User: The target is an SH3b domain-containing protein from Streptococcus, possibly just one domain of it: MENHEAPFFPEDATFTVGDSPINVRRAPSLDSEIVAVYQPGEKVHYDSKGSNDGYRWISYVGDSGNRNYLAIGQTDEAGNRIDLWGQLS

The starting binder is a nanobody, numbered sequentially along its chain rather than by an antibody scheme: QVQLQESGGGLVQAGGSLRLSCAASGTTISDYYNGWYRQAPGKEREFVATIDIGGGTYYADSVKGRFTISRDNAKNTVYLQMNSLKPEDTAVYYCAVFDALPLREEYWGQGTQVTVSS

Co-folded model of the target and the binder:
């Protein structure tokens, strides 16, 4: 059965959380377990990005060795990010 | 229907203190993040402080050491103790009740004016 999740692509960058906290998950999906929360102003160094469920996701390998995901903004139907819940650098 | 009502604002001299309160009805605020935000004329609204579900607190750098957020679950009320006030703290202060992004459920109060004179 074909998987409709978009692939993830390399990107080595830092996201700084804006004014609202953001859930950290085990997969790039709203159905995935929430395993942590980044607070306003916290920085996330990440190594990949993708789109799924109407959001732009970034991902990184956490201290436990597991891959973590967080949404950083909404996307349109074409997968273009249309807002950003923080700052990229 | 969720309602948030801020109070405790006013005019205070620099170096003074104020305590803001935000009384909530229609929701249990301890199930959510509770926060304070502020907006000065001609500026974007900015983060001031949050208290998370587990009681952890977080502050903007500009207020660390001077402001303290707290929550009284029995009164369903969140507070902002503001000490060592500066003229740059002048703004309308808003309380908010929300969960983490994405799919954020959020509620906002109407705001209370804080004015710090030099």

What does the site look like?

Expert: On the target, strands supply I22, N23, V37, E42, Y55 and A71, and loops supply D19, S20, P21, L30, Q39, P40 and W85, a mix of nonpolar and polar residues. Every structure and binding outcome here is a prediction, with no measurement behind it. The starting nanobody cannot be placed on the target with any confidence. Each trial edits the parent sequence, meaning the best design up to that point.

User: Is Y33->F + Y58->W + L103->R harmful or helpful?

Expert: Very helpful, according to the predictions, and this becomes the parent sequence. The nanobody now has a defined pose. F33, in CDR1, rests against target P21 and V37, nonpolar partners that suit a ring with no hydroxyl. W58, in CDR2, lies along target Q39 and E42, and R103, in CDR3, hydrogen-bonds to target S20, which a leucine side chain cannot do. The edits arrive together, so this trial credits none individually.

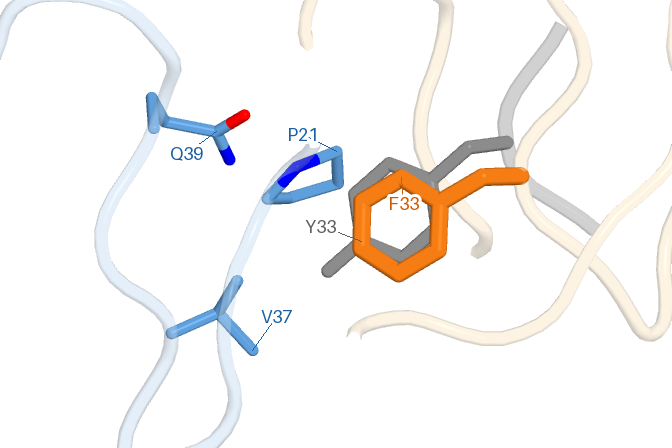
Y33->F beside target P21, V37 and Q39, with the old side chain gray, the new one orange and target residues blue. These views use one predicted model apiece and draw its polar contacts as dashes; the text counts only contacts that most of the models share.

User: What verdict would you give A100->T + L101->I + R103->L for binding the target?

Expert: Strongly unfavourable; predicted binding falls a long way, and the parent sequence stays. In the parent's CDR3, A100 sits against target P21 and I22. L101 touches target S20, I22 and W85, while its backbone hydrogen-bonds to the backbone of P21 and N23. The variant has no reliable pose. Threonine and isoleucine branch right next to the backbone and might crowd this close fit, but R103's bonding group goes too, so the cause is unresolved.

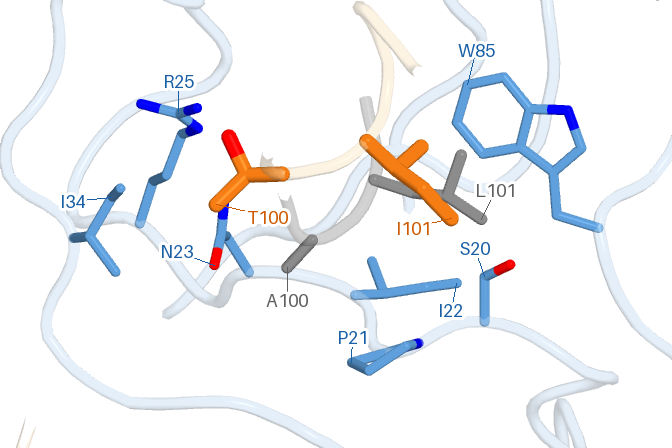
L101->I and A100->T near target S20, P21, I22, N23 and W85.

User: Is F33->V + D52->L + F98->Y a neutral change as far as binding goes?

Expert: No, it's predicted to be very detrimental, and it is dropped. V33 keeps target P21 but loses V37. In CDR2, D52 only grazes target Q39, whereas L52 meets both P21 and Q39. In CDR3, F98 leans on target P21, but Y98 finds no lasting partner. The pose also moves, costing the binder's framework Y37 its hydrogen bond to the target D19 backbone, and framework F47 its contact with target P40. A fuller contact at 52 does not rescue the combination.

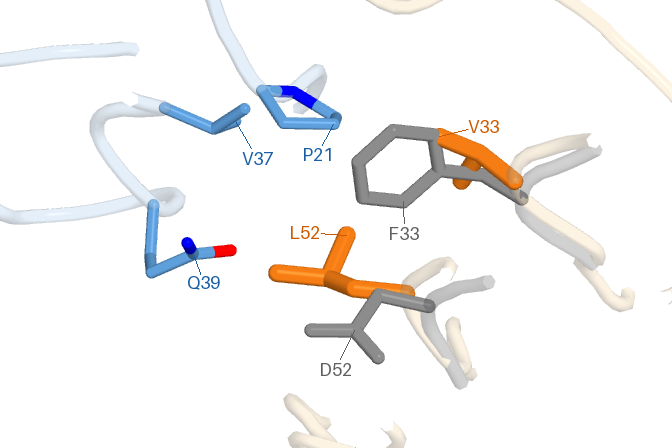
F33->V and D52->L with target P21, V37 and Q39.

User: Does F33->L alone harm or help?

Expert: It harms predicted binding, so F33 stays. Leucine still touches target P21 but no longer V37. Being hydrophobic is apparently not enough here; the flat phenyl ring probably has the shape to bridge the two.

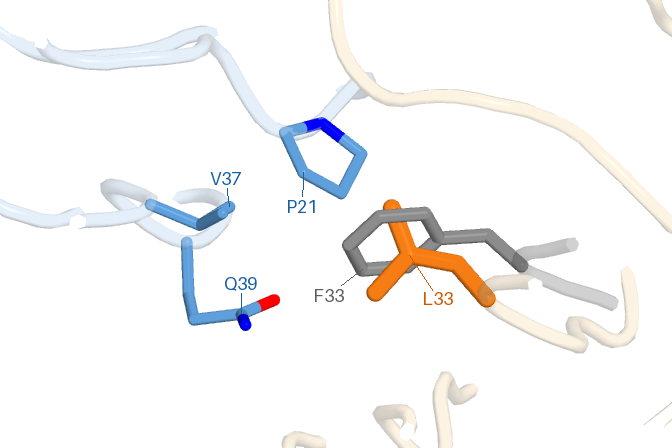
F33->L next to target P21, V37 and Q39.

User: What is your verdict on R103->S?

Expert: Unfavourable; modelled binding goes down, and R103 is kept. Arginine hydrogen-bonds to target S20, while serine makes no consistent contact. Serine can form hydrogen bonds too, but is probably too short to do so from this position.

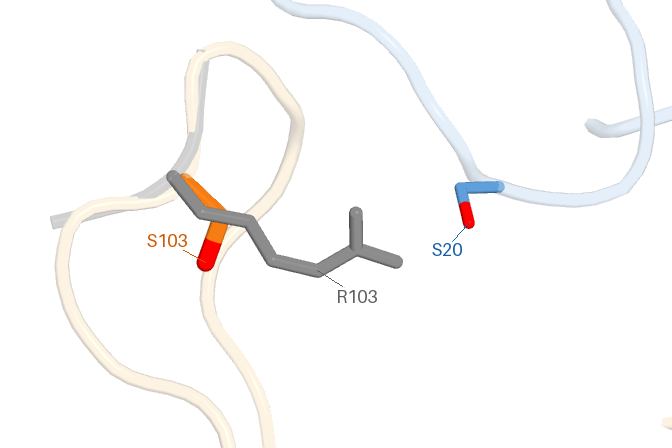
R103->S and target S20.

User: Is F98->S neutral for binding?

Expert: No, it's predicted to be detrimental, and the parent sequence is unchanged. The binder's ring covers target P21, and the small, polar serine gives up that contact. Binder L101 gains a backbone hydrogen bond to target N23, which apparently does not compensate. Aromatic rings often stack well against proline, and that may be F98's contribution.

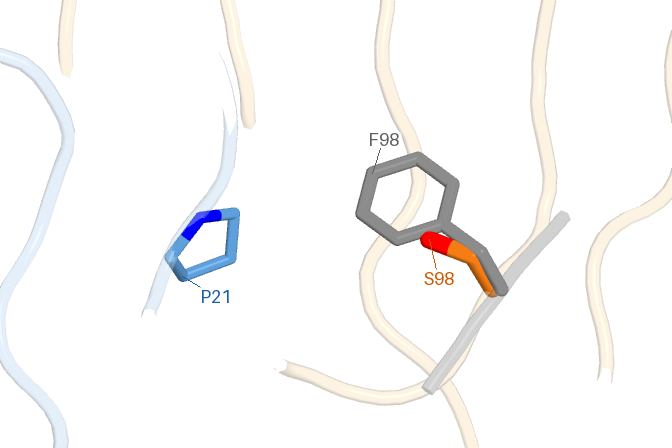
F98->S and target P21.

User: Is F33->K helpful or harmful?

Expert: Very harmful, going by the prediction, so it is discarded. F33 spans target P21 and V37, but with lysine the nanobody has no dependable placement. A flexible, charged side chain is probably a poor match for a patch that offers it no compensating charge.

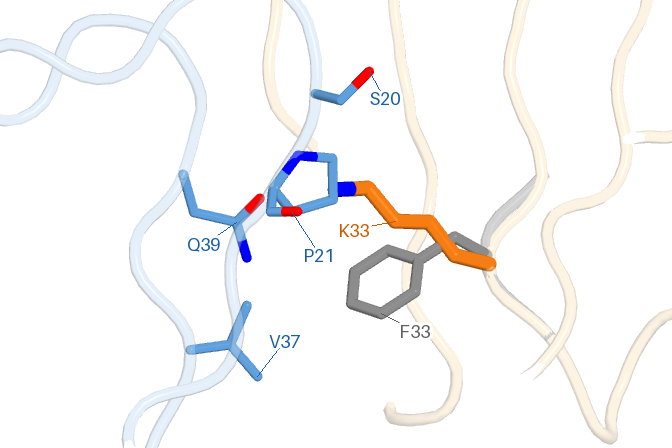
F33->K overlaid on the parent's pose, near target S20, P21, V37 and Q39.

User: How would you judge W58->Y + A100->Y + P102->L?

Expert: Strongly unfavourable; computed binding drops sharply, and the parent sequence stands. In the parent, W58 meets target Q39 and E42, A100 meets P21 and I22, and P102, in CDR3, nestles among target L30, Y55, A71 and W85. The variant yields no trustworthy pose. Tyrosine may be too bulky at 100, and leucine lacks proline's compact, rigid ring, but these effects cannot be separated from the edit at 58.

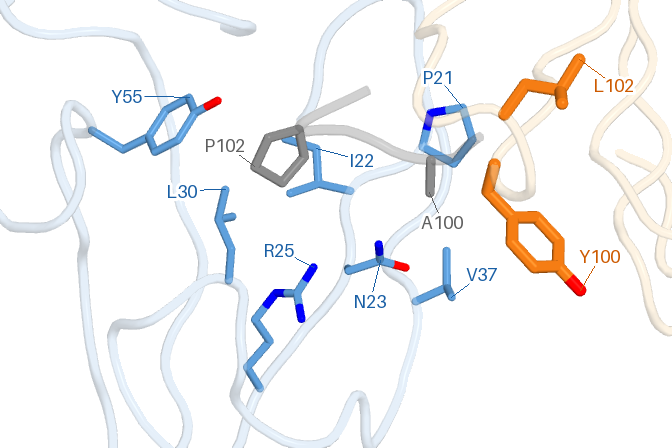
A100->Y and P102->L overlaid on the parent's pose, with target P21, I22, N23, L30 and Y55.

User: Does F33->L + A100->G + P102->T leave binding unchanged?

Expert: No, it's predicted to be very detrimental, and it is not carried forward. The pose becomes uncertain. Glycine removes the methyl group that meets target P21 and I22, and threonine brings a hydroxyl to proline's largely nonpolar pocket. Both may also loosen CDR3. F33->L is less damaging alone, which suggests that one or both CDR3 edits add to the loss.

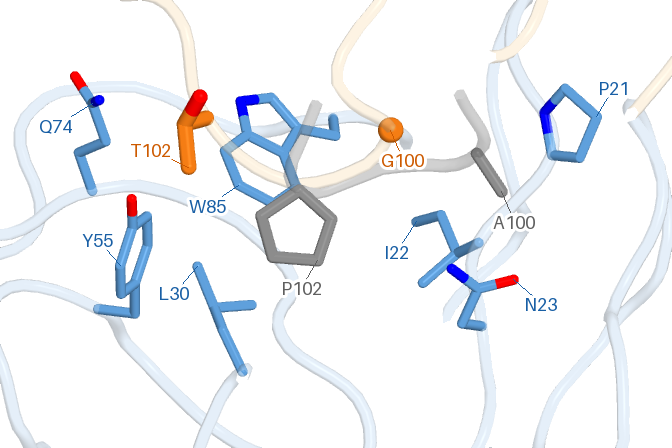
P102->T and A100->G among target P21, I22, N23, L30, Y55 and W85.

User: Is L101->W harmful or helpful?

Expert: Helpful, by the prediction, and W101 joins the parent sequence. Like leucine, it touches target S20, I22 and W85 and keeps the backbone hydrogen bonds with P21 and N23. Elsewhere, the binder's framework Y37 gains a hydrogen bond to target S20. The partners at 101 are the same, so a broad aromatic side chain may simply cover them better.

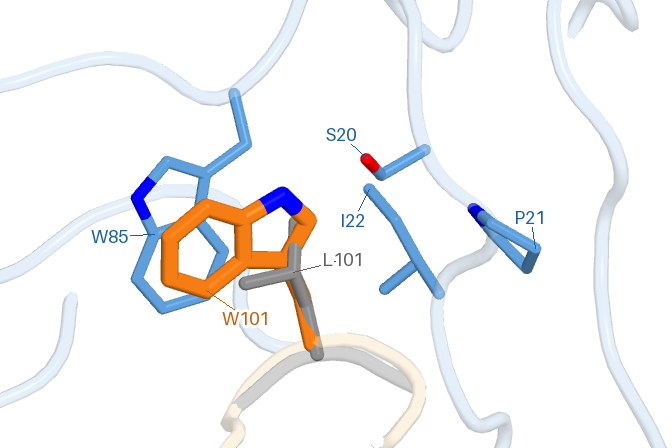
L101->W with target S20, P21, I22 and W85.

User: What verdict would you give F33->I + F98->W + R103->K?

Expert: Strongly unfavourable; predicted binding is far lower, so the parent sequence holds. Both phenyl rings that contact target P21 are replaced, along with the arginine that bonds to target S20, and no convincing pose remains. Each edit keeps a broad chemical class (hydrophobic, aromatic or cationic) while altering shape. Together they are not tolerated, though this trial cannot apportion the blame.

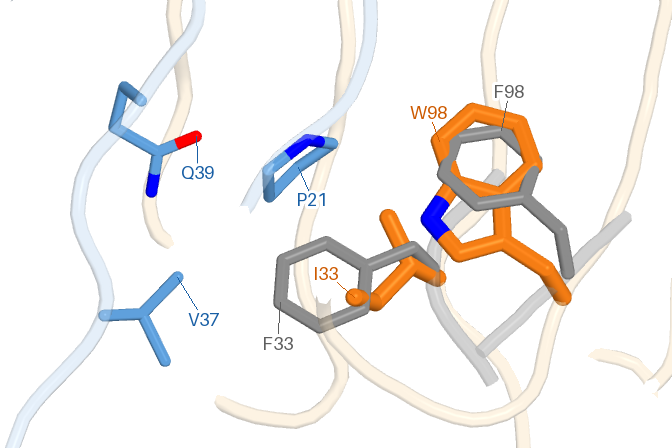
F33->I and F98->W overlaid on the parent's pose, beside target P21, V37 and Q39.

User: Is I53->R a neutral change?

Expert: No, it's predicted to be beneficial, and R53 enters the parent sequence. Neither isoleucine nor arginine at this CDR2 position stays in touch with the target, so the contacts do not explain the gain.

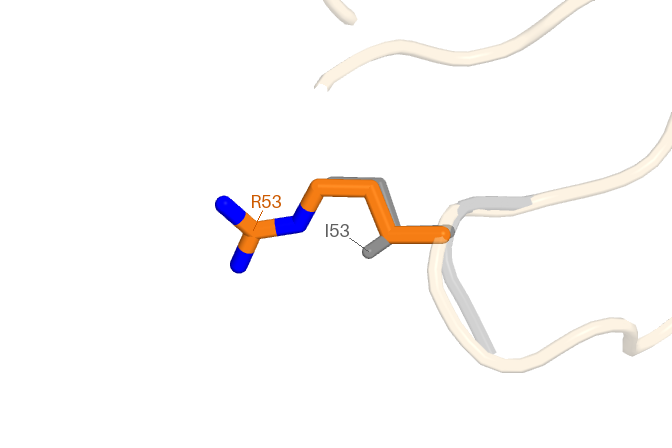
I53->R, with no target residue close enough to be drawn.

User: Does W101->F hurt or help?

Expert: Neither, apparently; predicted binding is about the same, and W101 stays. Phenylalanine keeps the contacts with target S20, I22 and W85 and the backbone pairing with P21 and N23, and it adds a backbone hydrogen bond to N23. This suggests that the position benefits from an aromatic ring without needing tryptophan in particular.

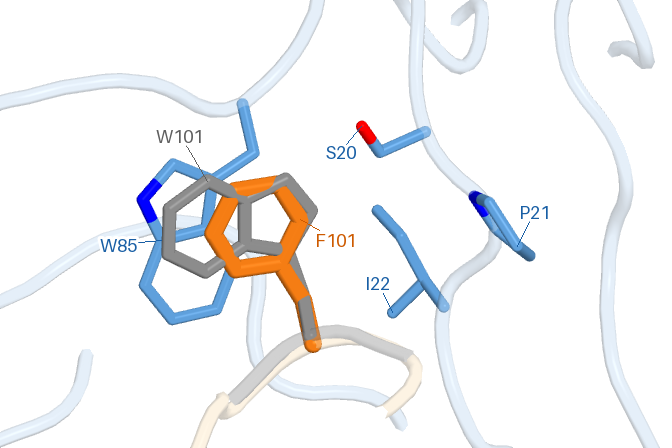
W101->F with target S20, P21, I22 and W85.

User: How would you rate F33->Y for binding?

Expert: Unfavourable; binding is expected to go down, so F33 remains. Tyrosine, the starting residue, touches target P21 but loses V37, just as leucine does. Its hydroxyl may keep the ring from settling against the valine. This reversal isolates one edit from the first trial and supports Y33->F as a contributor to that gain.

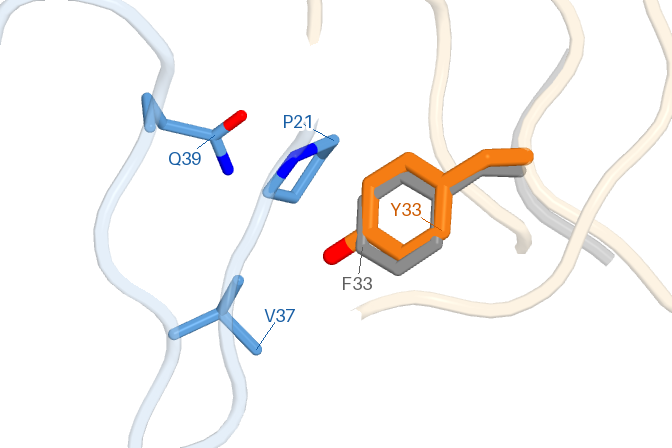
F33->Y next to target P21, V37 and Q39.

User: Is F98->N neutral as far as binding goes?

Expert: No, it's very detrimental in the predictions, and F98 is retained. Asparagine loses the contact with target P21, and a new backbone hydrogen bond from binder W101 to target N23 does not make up for it. As with serine, a small polar group seems a poor substitute for the ring. The contacts do not show why this loss is larger.

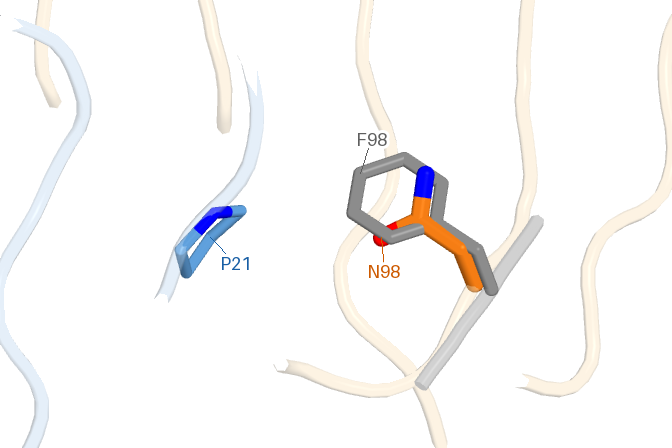
F98->N and target P21.

User: Is W58->T harmful or helpful?

Expert: Harmful, the modelling suggests, so W58 stays. In the current parent sequence, W58 lies across target Q39, P40 and E42 and hydrogen-bonds to the P40 backbone, presumably through its ring NH. Threonine keeps only Q39. Binder W101 again picks up a backbone hydrogen bond to target N23, but the lost coverage and bond at 58 probably matter more.

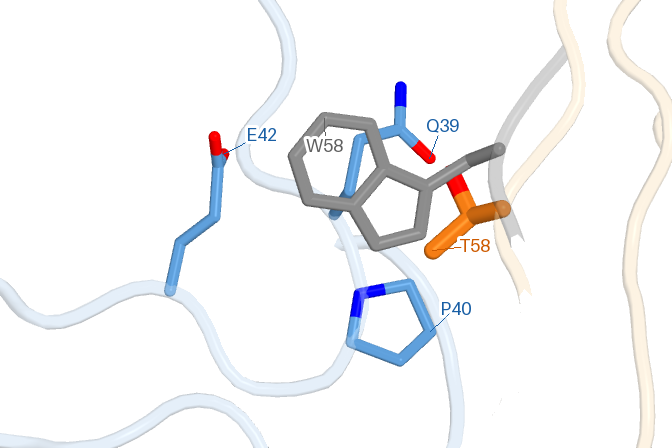
W58->T against target Q39, P40 and E42.

User: What is your verdict on F98->W alone?

Expert: Strongly unfavourable; predicted binding falls steeply, and the edit is dropped. Phenylalanine rests on target P21, whereas with tryptophan no pose can be assigned confidently. The larger ring may not fit. Since smaller polar residues also fare worse, this position seems to need phenylalanine's size as well as its nonpolar face.

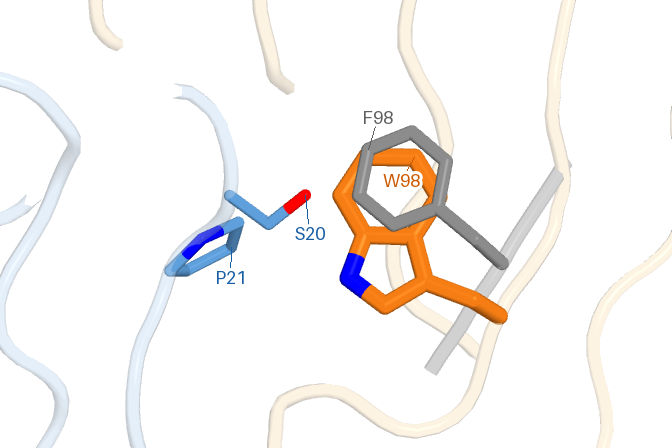
F98->W near target S20 and P21.

User: Is W58->Y a neutral change for binding?

Expert: No, it's predicted to be very detrimental, and W58 is kept. Tyrosine, the starting residue, holds only target Q39, losing P40, E42 and the hydrogen bond to the P40 backbone. Tryptophan's particular shape and hydrogen-bond donor therefore seem to matter, which supports Y58->W as part of the first trial's gain. The contacts leave unexplained why tyrosine fares worse than threonine.

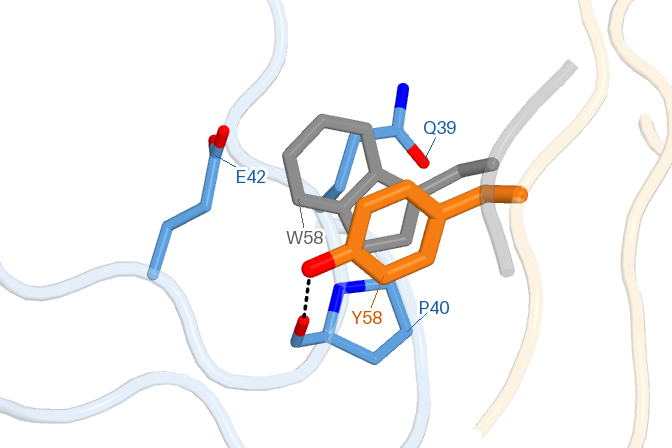
W58->Y against target Q39, P40 and E42.

User: Which design comes out best overall?

Expert: The one carrying Y33->F + I53->R + Y58->W + L101->W + L103->R. Its predicted binding is far better than the start's, and its modelled interface is confident.

Its sequence is: QVQLQESGGGLVQAGGSLRLSCAASGTTISDYFNGWYRQAPGKEREFVATIDRGGGTWYADSVKGRFTISRDNAKNTVYLQMNSLKPEDTAVYYCAVFDAWPRREEYWGQGTQVTVSS

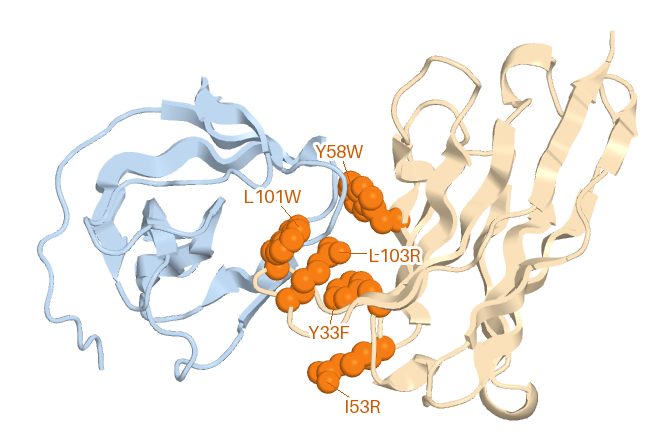
The whole final complex, with the target pale blue, the binder pale orange and the side chains that differ from the start as orange spheres.

User: What does this target want from a binder?

Expert: The predictions favor nonpolar cover around target P21, with phenylalanine at binder positions 33 and 98 and the ring at 33 also reaching target V37. They favor tryptophan at 58, lying over target Q39, P40 and E42 and bonding to the P40 backbone. At 101 they favor tryptophan or phenylalanine against target S20, I22 and W85, with the backbone paired to P21 and N23. At 103, arginine reaches target S20, and at 53 it is preferred to isoleucine for no visible reason.

Binder A100 fits against target P21 and I22, and P102 sits among target L30, Y55, A71 and W85. Both look worth keeping, though they are only edited in combinations. The framework is never edited but also takes part, with Y37 bonding to target D19 and S20, and F47 touching D19 and P40.

The predictions argue against aliphatic, charged or hydroxyl-bearing replacements at 33, small polar or oversized residues at 98, threonine or tyrosine at 58, and a short serine at 103. Aromatic residues are not interchangeable here: among those tried, only position 101 accepts one ring in place of another without a predicted cost.